# A helical minibinder against pyridoxine/pyridoxamine 5'-phosphate oxidase

The target is pyridoxine/pyridoxamine 5'-phosphate oxidase from *Myxococcus xanthus*, an enzyme of vitamin B6 metabolism.

Target sequence: MRTLTCVPDESTAKVHTCRAPFMLHRVMIPPDPIQRFAELFERAKQAIAVDPNAMVVATVGDDGRPSARVVLLKDFDARGFVFYTNHESRKGREARAHPYAALCFYWQPLNEQVRVEGRVERVTDAEADAYFQSRARGSQVGAWASLQSQPLATREELEARVAEVEQKYAGQPVPRPPHWSGFRVVPDRIEFWHAQESRLHDRHVYLREDGGWRTQMLYP

The binder has 63 residues arranged in three helices.

Starting sequence: VTDDEIDAFFARHAERMQENDDIGAYALFREMFNAVRLDPDMDGARKERYKSLLRQLFDIYFN

This is the structural model for those sequences.
Amino acid sequence: MRTLTCVPDESTAKVHTCRAPFMLHRVMIPPDPIQRFAELFERAKQAIAVDPNAMVVATVGDDGRPSARVVLLKDFDARGFVFYTNHESRKGREARAHPYAALCFYWQPLNEQVRVEGRVERVTDAEADAYFQSRARGSQVGAWASLQSQPLATREELEARVAEVEQKYAGQPVPRPPHWSGFRVVPDRIEFWHAQESRLHDRHVYLREDGGWRTQMLYP
Amino acid sequence: VTDDEIDAFFARHAERMQENDDIGAYALFREMFNAVRLDPDMDGARKERYKSLLRQLFDIYFN
């Protein structure tokens, strides 16, 4: 194993200088960020008991102001990263009107962050229906309960709202609410960040280009 | 985890949501969900009921 040094090539020259004579970072950078994410996500699932798929999604309003909140990653592949939500919520309205988003995964037990940026597209109705039908009935009921924007201050209010929906659909399948669907963030930028004592070597950025991804290393 | 602790959680969670502090509300959810999940003294049926209820609250706001 070679000791840690680096030599920038022409494609990444603007970001790094390295001590001669040794370069290591190029050998350790996987070419496919989706595959790299998948491997890291498997480690996150082993290390985090509750919602290793939690991520912050940032959207932009008509006034150019950002807003952010936690959602759960529900699917990902070469097309991008999918979450489901109430399309009439602030995040839903913003993503439809201004179809760009940023995602941030922070897996503190691993000292890892993943940041994703790209365009937002809606999943198909068939994809949304299939996903909704796969959810536990209690979660399907919760999706209908989200039609009301009033905060739930008490346990009893939640139970009452849930009971109302359960009674409405008693003895039958819960249909997908029309306002409930999915968004796909189609990445053009994916950054992997690892916190350790040597902070100078911990940010690897993938930028989408024709036929693949270009990589570079950034200072923290 | 007692009924009073669950009820206090709902009040604190609602405050975070009123303040548009979705990240803080999620942090409270995770804390309470773990407290229920890991409580060795909680009856199994009661534990599952509260885990389901907490997940439903999450679904209303975050999913």

One side of the target site comprises the loop bearing Val50 and Asp51 and the strand running from Ala68 to Lys74. The other comprises the target's helices and loops between Arg135 and Val162. Binder helix 2 lies against the first side, helix 1 lies against the second, and helix 3 reaches both.

All structures and outcomes here are computed predictions, and none has been confirmed by experiment. Each design is made from, and compared with, the best so far, called the baseline. Target residues are labelled as such, and all others belong to the binder.

## Helix 3 across the site

The first design carries F58R, and its predicted binding is stronger than that of the starting sequence. Phe58 rests against target Leu72. Arginine keeps that contact and forms a salt bridge with target Asp51, which loses its pairing with Arg55. A long side chain with a charged tip plausibly suits these adjoining nonpolar and acidic residues. F58R enters the baseline.

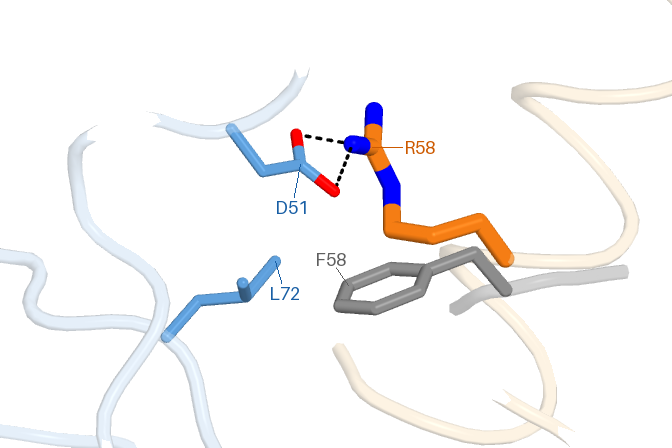
F58R beside target Asp51 and Leu72, with the old side chain gray, the new one orange and target residues blue. Only one of the repeated predictions is pictured each time, with dashes for its possible hydrogen bonds; a bond that most other predictions lack is treated as absent in the text.

In a word, the prediction for N63M is neutral. The terminal Asn63 hydrogen-bonds to target Trp180, whereas methionine lies against that residue and target Thr85, still touching target Tyr84. The added packing may offset the lost polar contacts. Asn63 stays.

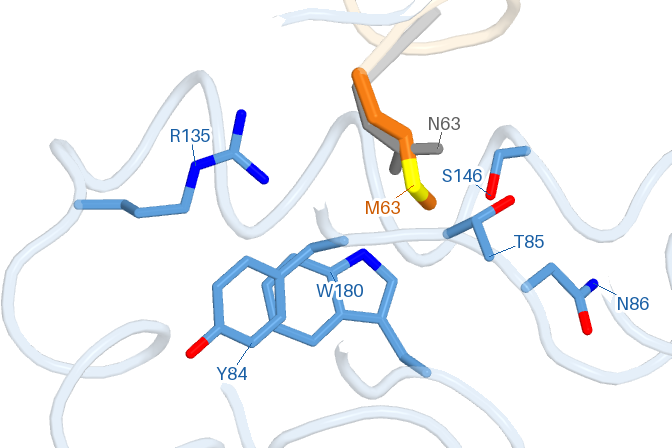
N63M near target Tyr84, Thr85 and Trp180.

With I60R, the predicted strength of binding falls. Ile60 nestles among target Gly142, Ala145, Ser146 and Leu152. Arginine adds hydrogen bonds to the target backbone but brings its positive charge near target Arg161. The site appears to prefer a compact nonpolar group, and Ile60 is retained.

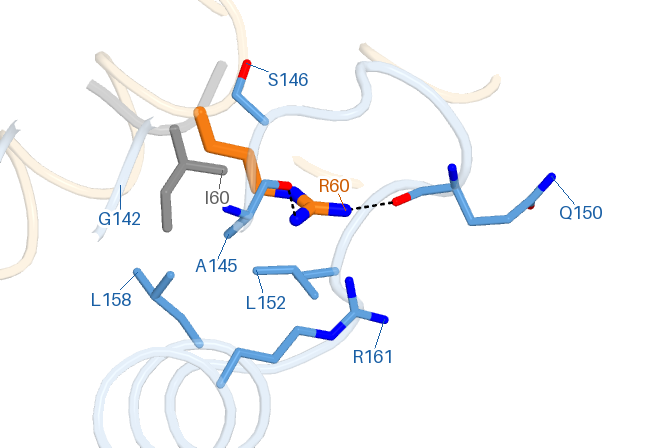
I60R among target Ala145, Ser146, Leu152 and Arg161.

Against the baseline, L57F is predicted to bind about equally well. Leu57 touches target Leu152 and Leu158, while the ring touches only the latter. Other contacts shift in both directions, which suggests that the interface can adjust to a larger hydrophobic group here. The baseline stands.

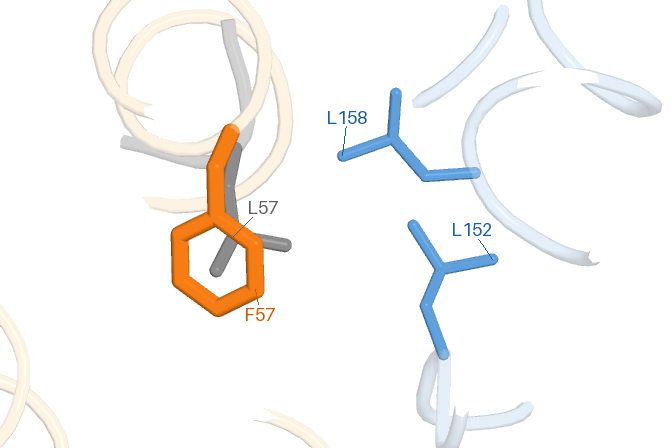
L57F beside target Leu152 and Leu158.

## Contacts spread over the three helices

Introduced into the baseline, F10Q+Y26N severely impairs predicted binding. Phe10 in helix 1 covers target Ala153, Thr154, Arg155 and Leu158. Tyr26 in helix 2 meets target Ala54 and Val70 and hydrogen-bonds to target Asp51. The variant cannot be placed reliably on the target, so its contacts are unknown. Loss of aromatic surface is a likely cause, though the share of each replacement is unresolved. Neither is kept.

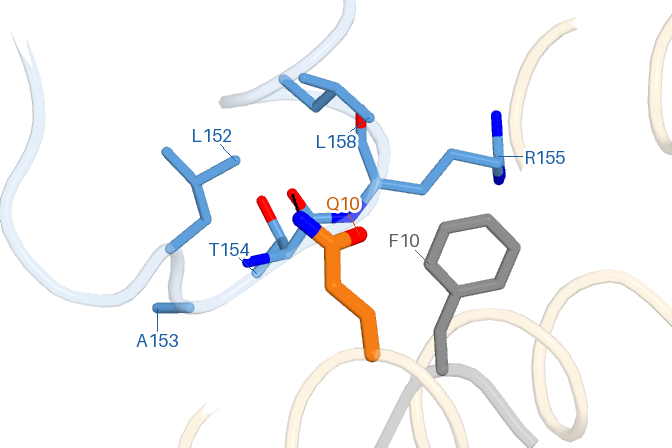
F10Q with target Ala153, Thr154, Arg155 and Leu158.

The next design is N34R+R58F+I60S, and its modelled binding is far weaker than the baseline's. Asn34 only grazes target Val50, and arginine there finds no lasting partner. Phe58 gives up the salt bridge to target Asp51, although Arg55 regains it. Ser60 hydrogen-bonds to the backbone of target Gly142 but leaves target Ala145 and Leu152. The losses at 58 and 60 probably both matter, given the earlier single replacements, and the set is discarded.

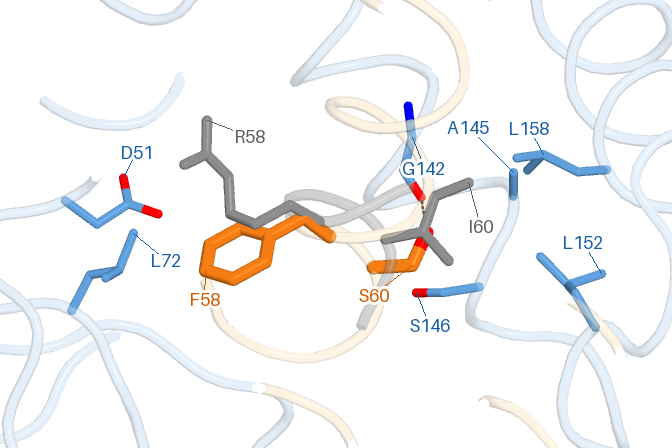
I60S and R58F with target Asp51, Leu72, Gly142, Ala145, Ser146 and Leu152.

The computed verdict on I6L+D22N+N63S is, in a word, better. Leu6 touches target Arg155 as isoleucine does. Asn22 keeps the aspartate's contact with target Arg69 and adds a hydrogen bond to the backbone of target Val70, perhaps because an amide can donate where a carboxylate cannot. Ser63 trades the bond to target Trp180 for one to the backbone of target Tyr84. No single replacement can be credited, and all three join F58R in the baseline.

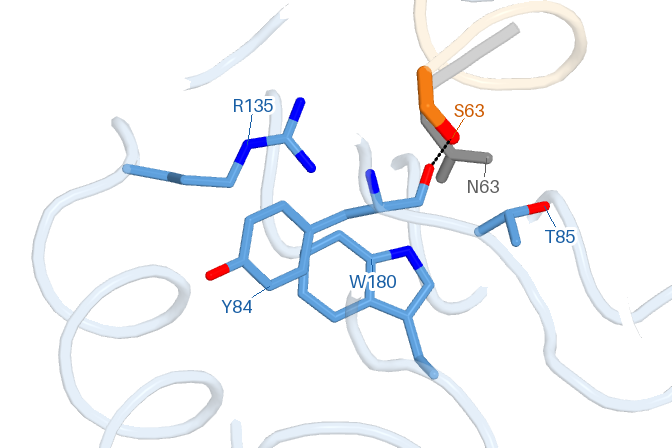
N63S near target Tyr84, Thr85, Arg135 and Trp180.

## Around target Asp51 and Arg155

For R58H, predicted binding weakens. Histidine still reaches target Asp51, but through a hydrogen bond in place of the salt bridge. Being shorter and mostly uncharged, it is probably a poorer partner for the carboxylate. Arg58 remains.

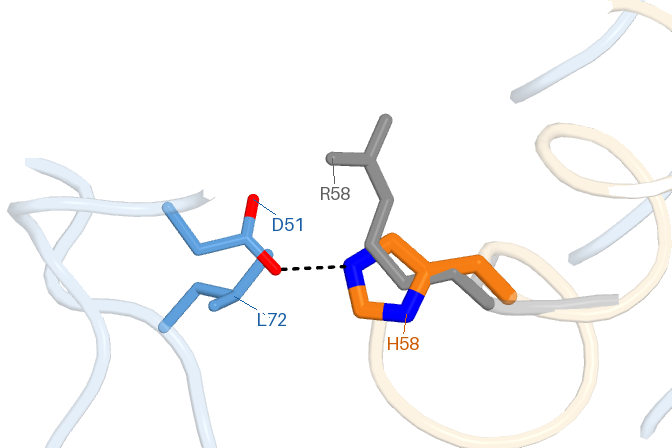
R58H beside target Asp51 and Leu72.

Compared with the baseline, R37L is expected to be about as good a binder. Either side chain at this helix 2 position leans on target Ala49, so the contact seems to need only a stretch of hydrocarbon, which both supply. The replacement is not carried forward.

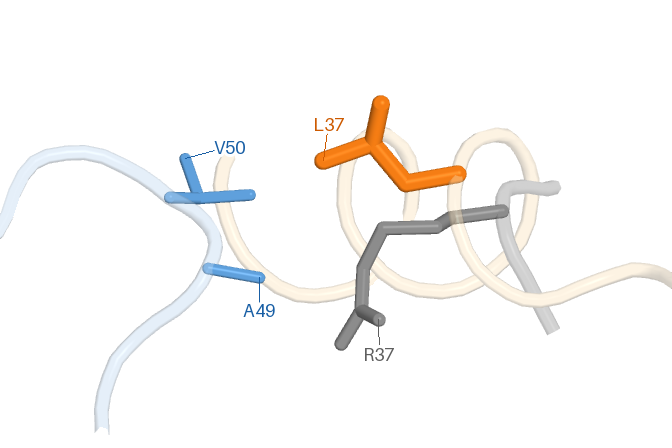
R37L near target Ala49 and Val50.

Placed in the baseline, F10Y+L53V+S63E reduces modelled binding. Tyr10 preserves the contacts of phenylalanine. The shorter Val53 in helix 3 still touches target Arg155 but no longer reaches target Leu158 or Glu159. Glu63 exchanges hydrogen bonds for salt bridges with target Lys74 and Arg135, while Ile60 slips away from target Ser146 and Leu152. Lost packing may outweigh the new charge pairs, but the effects cannot be separated. None is adopted.

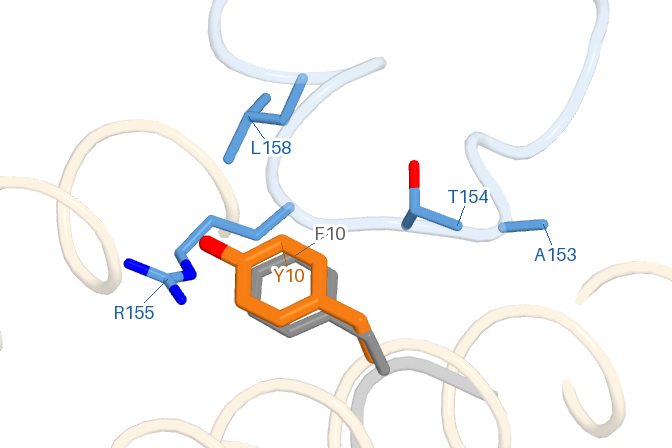
F10Y against target Thr154, Arg155 and Leu158.

The R30M design is assessed next, and its predicted binding is weaker than that of the baseline. Arginine and methionine both touch target Val50 from helix 2, so the local contact does not explain the result. Elsewhere, Asn22 loses its bond to target Val70 and Ile60 its contact with target Leu152, which may reflect a shift of the binder. Arg30 stays.

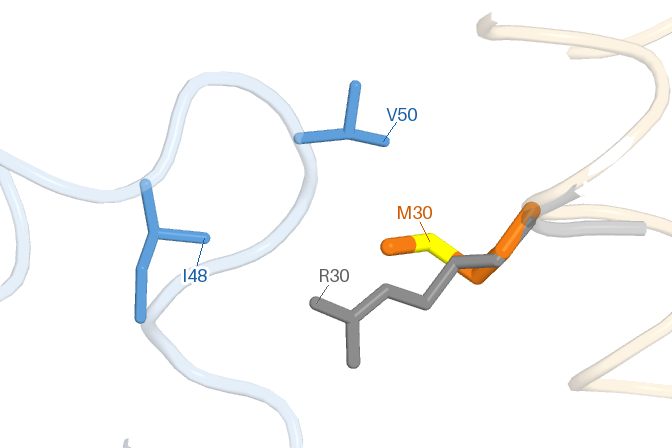
R30M beside target Ile48 and Val50.

## The target's Leu152 loop and Val70 strand

Put briefly, I60S+Y61F+S63N is predicted to be much worse. Of the isoleucine's contacts, Ser60 keeps only target Ser146. Tyr61 rests on target Leu152 and hydrogen-bonds to its backbone, whereas phenylalanine, lacking the hydroxyl, makes no persistent contact. Asn63 engages target Lys91 and Ser146, where serine engages target Lys74 and Tyr84. Release of target Leu152 by positions 60 and 61 together is a plausible cause, and the baseline is unchanged.

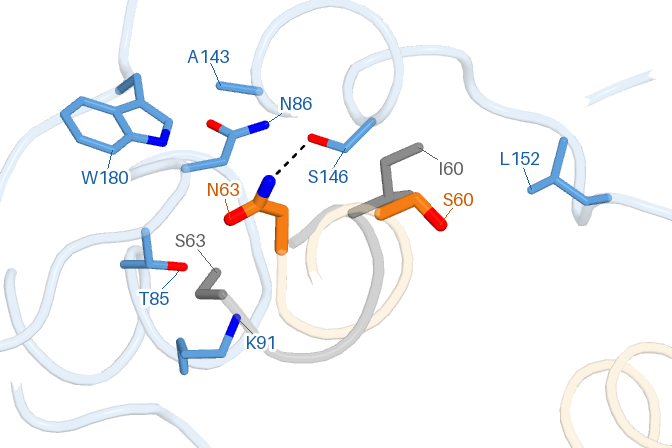
S63N and I60S, with the old binder laid onto the new pose, near target Lys91, Ser146, Leu152 and Trp180.

With Q18R+Q56L, the computed strength of binding holds roughly steady. Arg18 in helix 1 meets target Pro151 as glutamine does, and Leu56 in helix 3 preserves the contacts with target Leu158 and Val162. The unchanged partners fit the level outcome, and the pair is set aside.

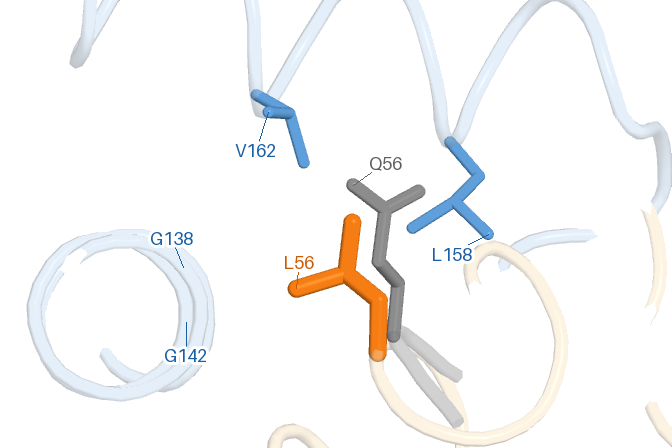
Q56L among target Gly138, Gly142, Leu158 and Val162.

Relative to the baseline, N22W+Y61V is predicted to be the weaker binder. Trp22 stays against target Arg69 but lacks the hydrogen bond to target Val70. Val61 loses both the tyrosine's packing and its hydrogen bond at target Leu152. Each replacement removes a link to the target backbone, so either could contribute. Neither is retained.

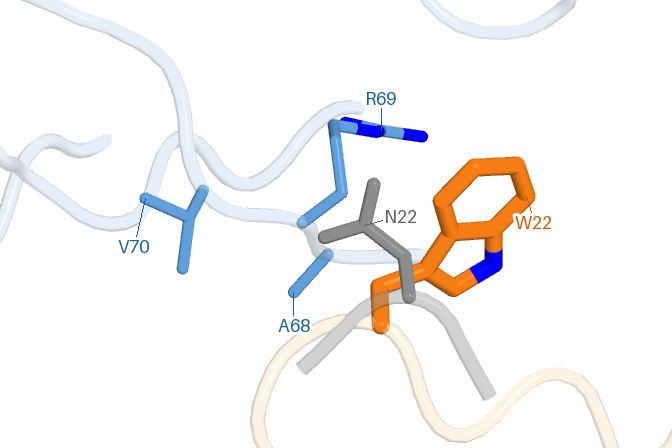
N22W beside target Ala68, Arg69 and Val70.

Swapped into the baseline, Y26F leaves predicted binding essentially unaltered. The hydrogen bond from Tyr26 to target Asp51 disappears, but the ring still lies on target Ala54 and Val70 and now reaches target Leu72. Arg30 also gains a bond to the backbone of target Asp51. The hydroxyl thus seems dispensable, though the baseline keeps Tyr26.

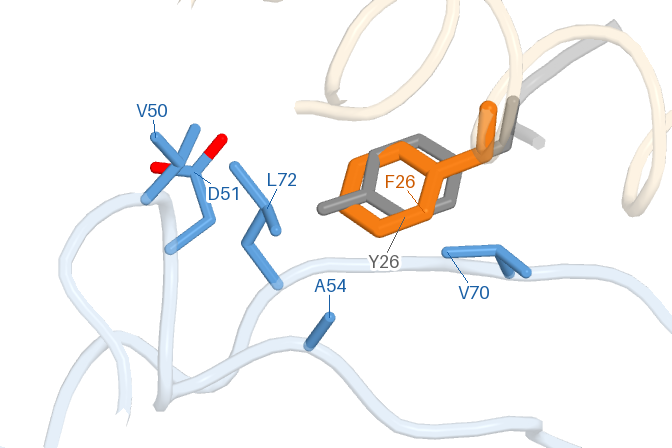
Y26F among target Asp51, Ala54, Val70 and Leu72.

## The binder's first loop and the faces of helices 2 and 3

For the Q18R+N20D design, modelled binding is slightly stronger than the baseline's. Arg18 maintains the contact with target Pro151. In the loop, Asn20 scarcely reaches target Arg90, whereas aspartate forms a salt bridge with it. This charge pair is a reasonable explanation for the small gain, although N20D is not tested alone. Both replacements enter the baseline.

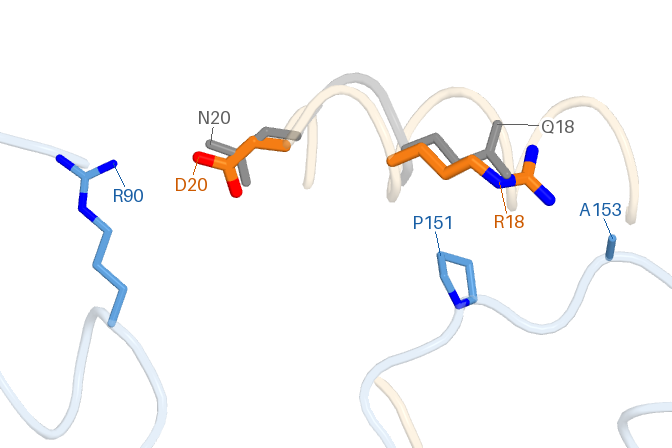
Q18R and N20D with target Arg90, Pro151 and Ala153.

The prediction for Q56F comes down to one word, worse. The ring keeps the glutamine's partners and adds target Val141, Gly142 and Ala145. However, Ile60, one helical turn away, loses target Gly142, Ser146 and Leu152. The bulky ring appears to gain its contacts at the expense of a more useful neighbour, and Gln56 stays.

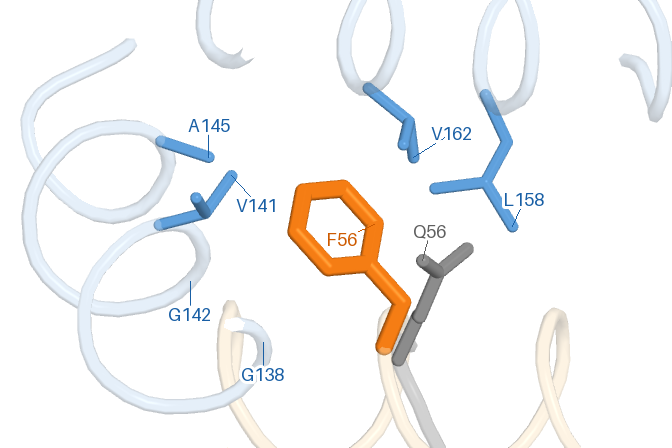
Q56F among target Val141, Gly142, Ala145, Leu158 and Val162.

With N22W+R30E, expected binding strength declines. Tryptophan again touches target Arg69 without bonding to the backbone of target Val70. Glu30 lies against target Val50, which Arg30 only brushes in this baseline, but it brings negative charge to the loop carrying target Asp51. Either the lost bond or the reversed charge could be responsible, and the pair is not kept.

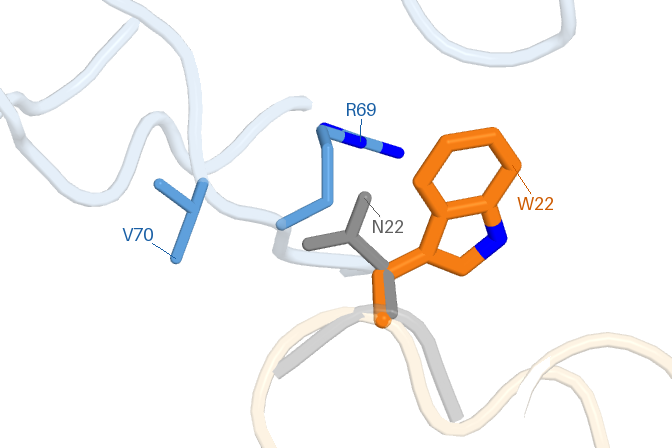
N22W next to target Arg69 and Val70.

## The interface as a whole

The best design overall is I6L+Q18R+N20D+D22N+F58R+N63S. Its predicted binding is far better than that of the starting sequence, and its interface is modelled with moderate confidence.

Final sequence: VTDDELDAFFARHAERMREDDNIGAYALFREMFNAVRLDPDMDGARKERYKSLLRQLRDIYFS

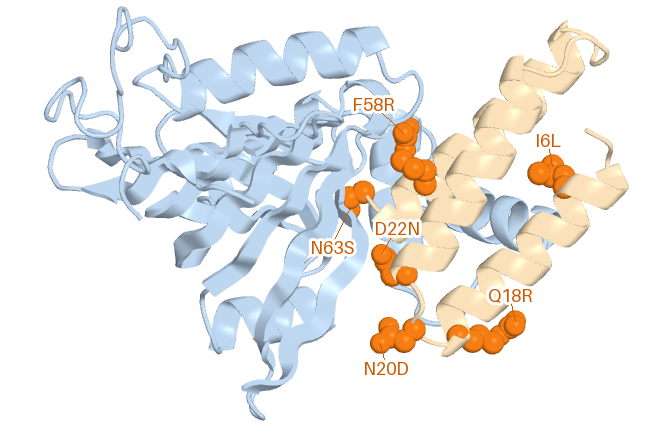
The whole final complex, with the target pale blue, the binder pale orange and side chains that differ from the start as orange spheres.

The predictions favor a well-fitted hydrophobic core, most clearly a compact nonpolar side chain at position 60 against target Ala145 and Leu152. Combined replacements also point, less directly, to aromatic rings at 10 and 26, leucine at 53, and tyrosine at 61 for its bond to the target backbone. Around this core, the predictions favor polar groups with specific partners: arginine at 58 for target Asp51 and, more tentatively, asparagine at 22 for the backbone of target Val70 and aspartate at 20 for target Arg90. Arginine is also preferred at 30, for reasons the contacts leave unclear.

Leucine at 37, phenylalanine at 26 or 57, and methionine at 63 appear to be tolerated. The predictions disfavor arginine at 60, histidine or phenylalanine at 58, and a bulky ring at 56, along with combinations that put serine at 60 or tryptophan at 22, or that strip the rings from 10 and 26.